The target was nuclear transport factor 2 from Candida/Metschnikowiaceae.

Target sequence: MSVDFNTVATEFCNFYYQQFDNDRSQLGNLYREQSMLTFETSQLQGSKDIVEKLAGLPFAKVAHRISTLDAQPASPQGDILVMVTGELLIDEEQNAQRYSQVFHLIPDGSSYYVFNDIFRLNYS

Starting minibinder sequence: SFEYKKIAKMSKEEKKELKKEMYEELKELYERLVNDPDANEEYIEQAEELISKLENGEVSDSNLMFFAFQYSLLVRFVKKDEEDKKKNQ

The two are predicted to dock like this:
């Protein structure tokens, strides 16, 4: 019963960012009532508040590009820690903004859900 | 890599065909699992869950991309498990 955490992390991040960039209001299935998001300095808990925050971000168009992705087991229980660095293109801006994001993924049936989510724009 | 954003751009008919294709692949994968005495029981349960969602009309246009993600993970897990069993023989 071994799971390839690199395969999970890669597939999750590909799905997550493509769903985010397409329609981030549909991300609710990935969060639970105990899930926490730190988005810059804002901390939110629960699927509803997290999705409202993401849906309310002032982006008309957004595109994520992954630069690096690292994954490892977060514990012996099958949860996964994922670290992403990349670029975020917002609207018609010519210059991408760099970002870092950490996901803590917990197995749930045929999927995973996000227990912790930390997003930071990188200013330098 | 898999391009989930292509699903968002599919026509209604293309989405229907994608669901049909995933259903047939899941049924075939399920048959392989239930006929393998060494199959991972968790994969059998996951296949049953995904098949049930398709049969019960729980896969809408709005959650099709998420369903495809669940499907992709299961297919990758089973393929990897089958490859590992082959290597260890």
């Amino acid at each position: 019963m071994s799971v390839d955490f690199n395969t999970v992390a890669t597939e999750f991040c590909n799905f997550y960012y493509q769903q985010f960039d397409n329609d981030r209001s549909q991300l609710g299935n990935l969060y639970r009532e105990q899930s926490m998001l730190t988005f810059e300095t804002s901390q939110l808990q629960g699927s509803k508040d997290i999705v409202e925050k993401l849906a309310g971000l002032p982006f008309a168009k957004v595109a994520h590009r992954i630069s690096t992705l690292d994954a490892q087991p977060a514990s012996p229980q099958g949860d996964i820690l994922v670290m992403v660095t990349g670029e975020l293109l917002i609207d018609e801006e010519q210059n991408a903004q760099r970002y870092s994001q950490v996901f803590h993924l917990i197995p749930d049936g045929s999927s995973y859900y996000v227990f912790n989510d930390i997003f930071r724009l990188n200013y330098s | 890599s898999f391009e989930y954003k292509k699903i968002a751009k599919m026509s209604k008919e293309e989405k229907k065909e994608l669901k049909k294709e995933m259903y047939e692949e899941l049924k075939e994968l399920y048959e392989r699992l239930v006929n393998d005495p060494d199959a991972n029981e968790e994969y059998i349960e996951q296949a049953e869950e995904l098949i049930s969602k398709l049969e019960n009309g729980e896969v809408s246009d709005s959650n099709l991309m998420f369903f495809a993600f669940q499907y992709s993970l299961l297919v990758r897990f089973v393929k990897k498990d089958e490859e590992d069993k082959k290597k260890n023989q």

All structures and binding outcomes below were computed, and none was measured.

## Round 1: L73→I

Of the starting design and the L73→I variant, the better predicted binder was the starting design, which remained the running best. In the binder's fourth helix, L73 lay against target E11 and Y112. Isoleucine kept E11 but exchanged Y112 for V8, suggesting that its branching near the backbone fitted this site less well.

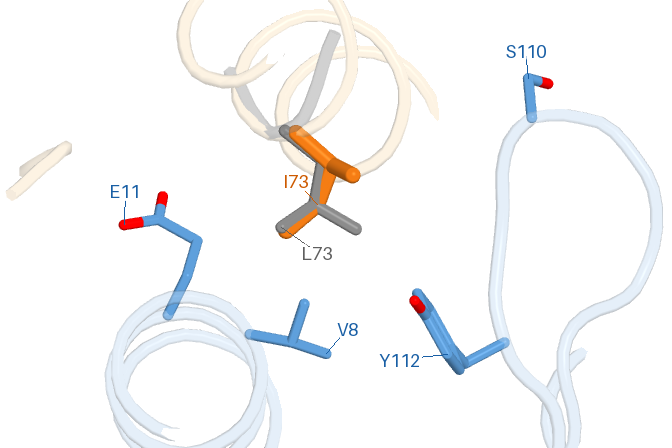
L73→I near target V8, E11, S110 and Y112, with the old side chain gray, the new one orange and target residues blue. Only one of the repeated predictions is pictured each time, with dashes for its possible hydrogen bonds; the text counts only contacts that most of the models share.

## Round 2: E42→F

With E42→F, the binder was predicted to bind less tightly. This third-helix position grazed target M1 before the change and G109 afterward. Binder E49 and L50 lost contact with target S110, and the hydrogen bond from binder Q46 shifted from the G109 backbone to that of S110. The ring may have unsettled this edge while burying little surface.

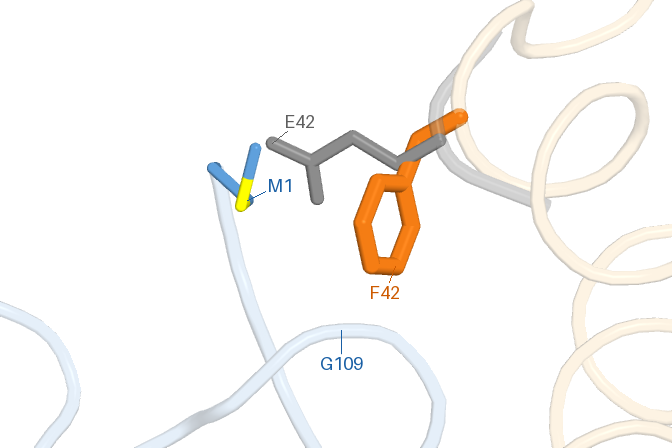
E42→F near target M1 and G109.

## Round 3: R76→I

The binder bearing R76→I outperformed the running best in the prediction and replaced it. In the fourth helix, arginine had touched target T7 and formed a salt bridge with E11, whereas isoleucine rested against both. A compact nonpolar group may have been worth more than an exposed charge pair, even though binder E49 and L50 lost contact with target S110.

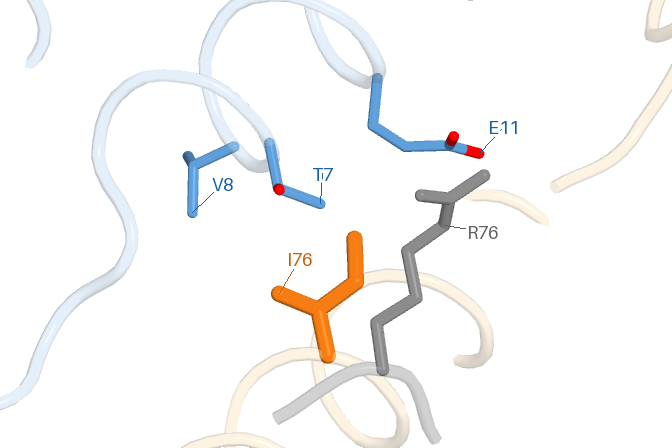
R76→I near target T7, V8 and E11.

## Round 4: M65→F/S72→R/F77→Y

Of the running best and the M65→F/S72→R/F77→Y variant, the running best was by far the better predicted binder. All three changes lay in the fourth helix. F65 kept methionine's contacts with target F15, Q19 and N22, and Y77 added target S110 to Y112. R72 replaced serine's hydrogen bond to target E11 with a salt bridge. Crowding by larger side chains was plausible, but the contacts did not explain the drop.

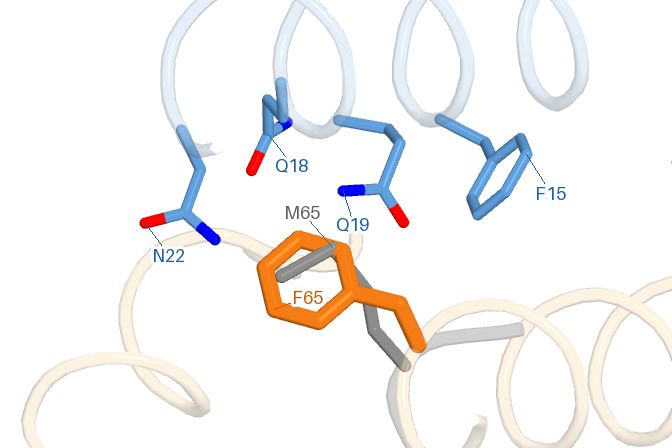
M65→F near target F15, Q18, Q19 and N22.

## Round 5: F66→L

With F66→L, the modelled binder appeared to bind about as tightly, and the change was not kept. The fourth-helix phenylalanine had reached target F15, N29 and L30, while leucine reached only F15. Binder Y4 and K5 also lost backbone hydrogen bonds to target Q18. New contacts elsewhere, including binder L73 with target V8, may have compensated.

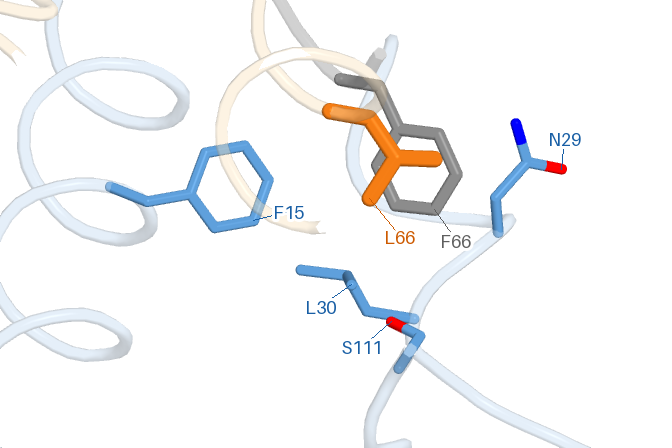
F66→L near target F15, N29, L30 and S111.

## Round 6: Q46→G

The binder bearing Q46→G was predicted to outperform the running best and took its place. In the third helix, glutamine had lain against target loop residues G109 and S110 and hydrogen-bonded to the G109 backbone. Glycine only brushed S110. The lost contacts did not account for the gain, though removing the side chain may have relieved crowding.

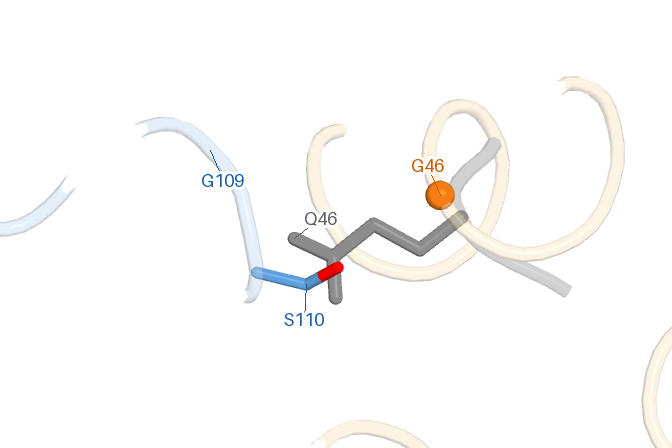
Q46→G near target G109 and S110.

## Round 7: K80→Q

Between the running best and the K80→Q variant, the prediction favored neither, so lysine stayed. This fourth-helix residue had skimmed target S2, and glutamine skimmed S2, V3 and D4. Such light contacts probably contributed little, with or without a charge.

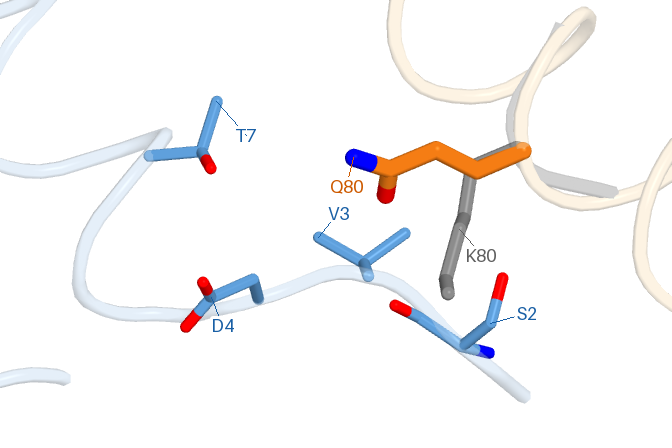
K80→Q near target S2, V3, D4 and T7.

## Round 8: E13→K

With E13→K, predicted binding was essentially unchanged, and the running best stood. Neither residue at this second-helix position made lasting contact with the target, which probably explained why reversing the charge mattered so little.

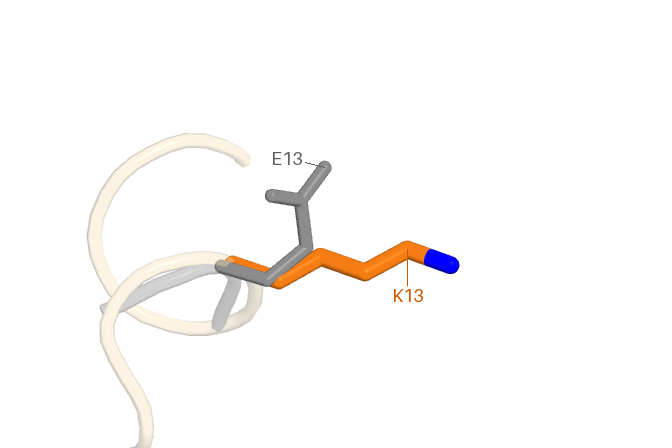
E13→K, with no target residue close enough to be drawn.

## Round 9: Y4→W/G46→P/S62→L

The binder bearing Y4→W/G46→P/S62→L underperformed the running best in the prediction. In the first helix, W4 kept contact with target N14, F15 and Q18 but lost tyrosine's hydrogen bonds to E11 and Q18. P46 pressed more closely on target S110 than glycine had, while loop residue 62 still only grazed target Q26. Either the lost bonds or proline's strain on the third helix could have been responsible.

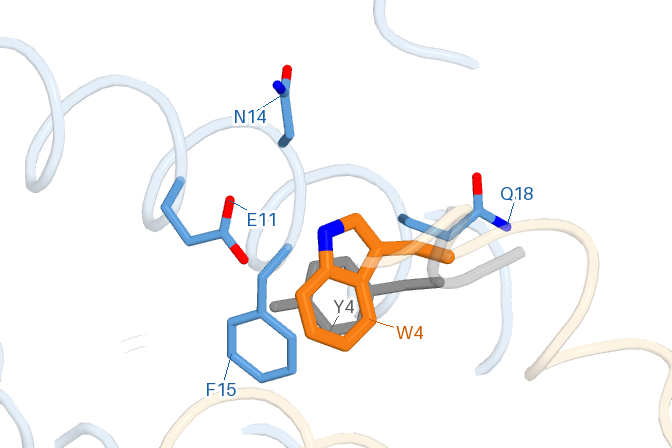
Y4→W near target E11, N14, F15 and Q18.

## Round 10: N40→Y/Y43→W/M65→Y

Of the running best and the N40→Y/Y43→W/M65→Y variant, the better predicted binder was the running best. Loop residue 40 still touched target M1, and third-helix residue 43 went from brushing M1 and S110 to brushing only S110. Y65 added target Q18 to methionine's partners, but binder Y4 and S72 no longer nestled against target E11. The added bulk may collectively have loosened the central fit.

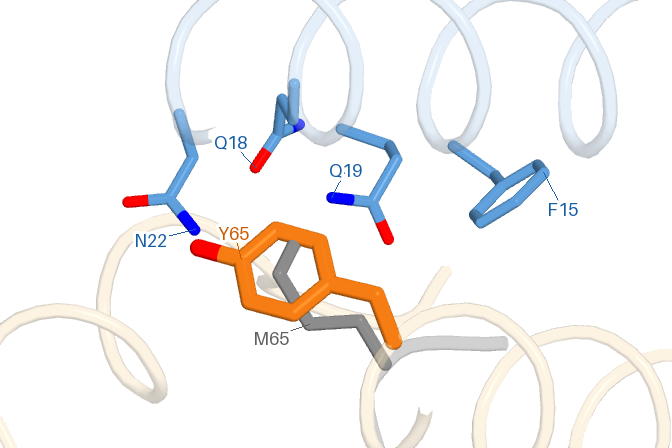
M65→Y near target F15, Q18, Q19 and N22.

## Round 11: S62→K/F77→L/K80→Q

With S62→K/F77→L/K80→Q, the binder was predicted to bind more tightly and became the running best. K62 lay against target Q26, which serine had only grazed. L77 kept target V3 and S110 but gave up phenylalanine's contacts with V8 and Y112. Q80 now met target D4 and hydrogen-bonded to its backbone. Since K80→Q alone had made little difference, the smaller residue 77 may have let it approach, but no single change could be credited.

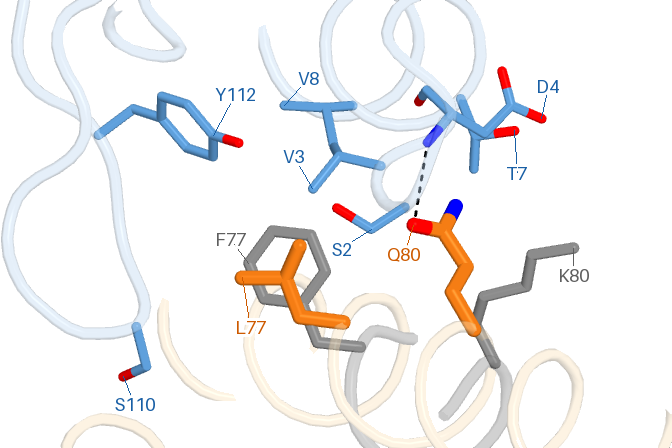
F77→L and K80→Q near target S2, V3, D4, T7, V8, S110 and Y112.

## Round 12: M65→I

The binder bearing M65→I performed like the running best in the prediction and was not adopted. Isoleucine retained the nonpolar contact with target F15 but lost Q19 and N22, suggesting that methionine's reach to those polar residues added little.

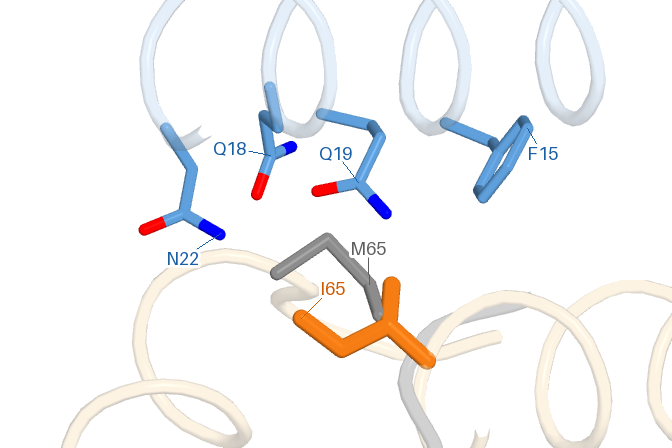
M65→I near target F15, Q18, Q19 and N22.

## Round 13: S72→P

Of the running best and the S72→P variant, the running best was much the stronger predicted binder. Proline still touched target E11 but could not supply serine's hydrogen bond, and neighboring binder L73 shifted from E11 toward target V8 and Y112. Proline also lacks a backbone amide hydrogen, so it may have distorted the helix carrying most of the interface.

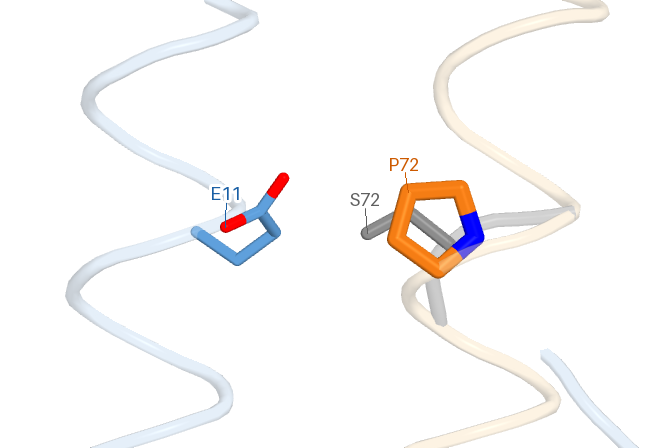
S72→P near target E11.

## Round 14: E3→Q

With E3→Q, the binder was expected to bind about as tightly, and the change was dropped. This loop residue went from brushing target Q18 to making no persistent contact. Binder Y4 and K5 lost their backbone hydrogen bonds to Q18 while M65 gained contact with it, suggesting that those bonds were dispensable.

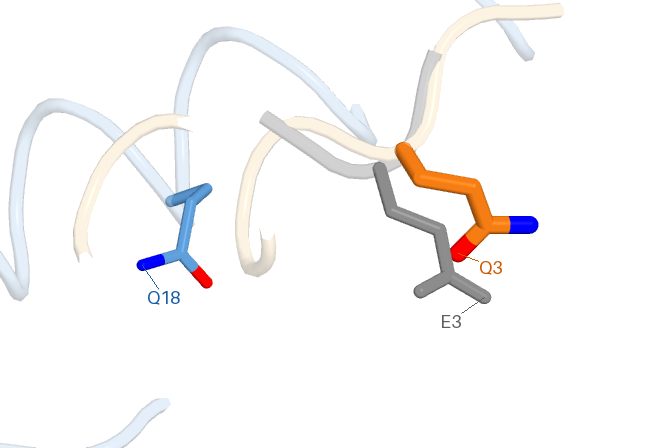
E3→Q near target Q18.

## Round 15: Y4→E/K5→H/E42→A

The binder bearing Y4→E/K5→H/E42→A was predicted to underperform the running best. E4 lost all of tyrosine's contacts with target E11, N14, F15 and Q18. H5 only grazed Q18, losing lysine's backbone hydrogen bond, while A42 retained contact with target G109. Replacing a well-seated ring with a negative charge near E11 was a likely cause, though it was not tested alone.

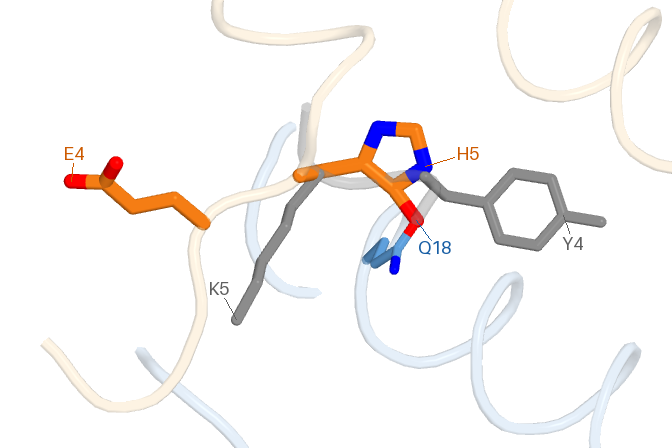
Y4→E and K5→H near target Q18, with the old binder laid onto the new pose.

## Round 16: K5→N

Neither the running best nor the K5→N variant was clearly the better predicted binder, so lysine was retained. Asparagine preserved the contact and backbone hydrogen bond with target Q18, consistent with an interaction that needed no charge. Binder K62 lost its contact with target Q26 at no evident cost.

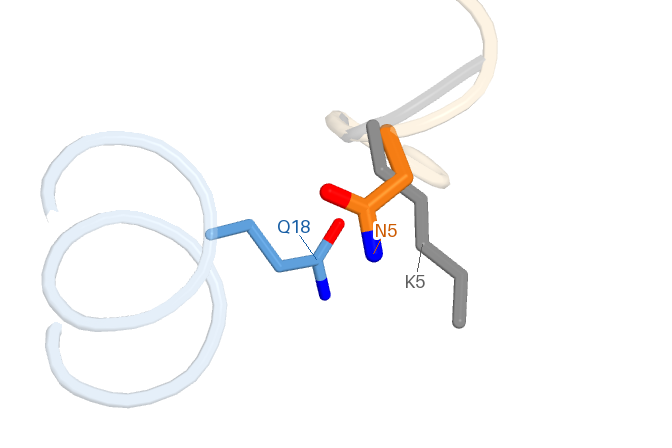
K5→N near target Q18.

## Best design and interface preferences

The best design came from round 11 and carried Q46→G/S62→K/R76→I/F77→L/K80→Q. It was predicted to bind far better than the start, with a confidently modelled interface.

Final sequence: SFEYKKIAKMSKEEKKELKKEMYEELKELYERLVNDPDANEEYIEGAEELISKLENGEVSDKNLMFFAFQYSLLVILVKQDEEDKKKNQ

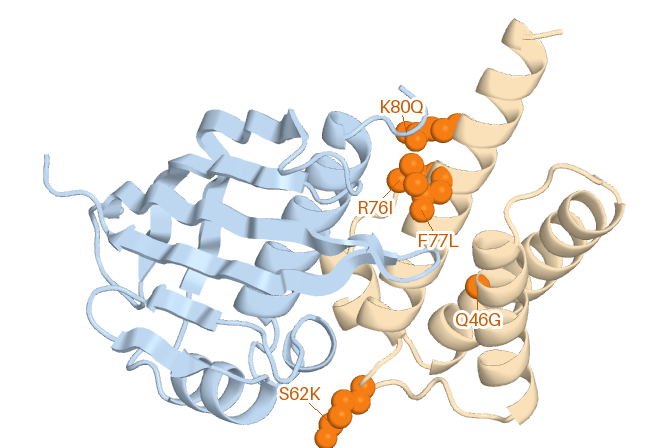
The final complex, with the target pale blue, the binder pale orange and side chains differing from the start as orange spheres.

The predictions favored an intact fourth helix laid against the target surface around E11 and F15. Nonpolar binder residues 65, 66 and 69 covered F15, with isoleucine tolerated at 65 and leucine at 66; F69 was never varied. Target E11 accepted hydrogen bonds from the binder's aromatic Y4 and small, polar S72, and every variant replacing either fared worse, although most carried other changes too.

Farther along that helix, the predictions preferred leucine to isoleucine at 73 and isoleucine to arginine at 76, so a salt bridge to E11 was not required. Beside the target's G109–S110 loop, they favored glycine over glutamine at 46. K62, L77 and Q80 were supported only as a set. The changes to avoid were proline at 72, phenylalanine at 42 and, less certainly, several bulky replacements at once, including aromatic rings at 65.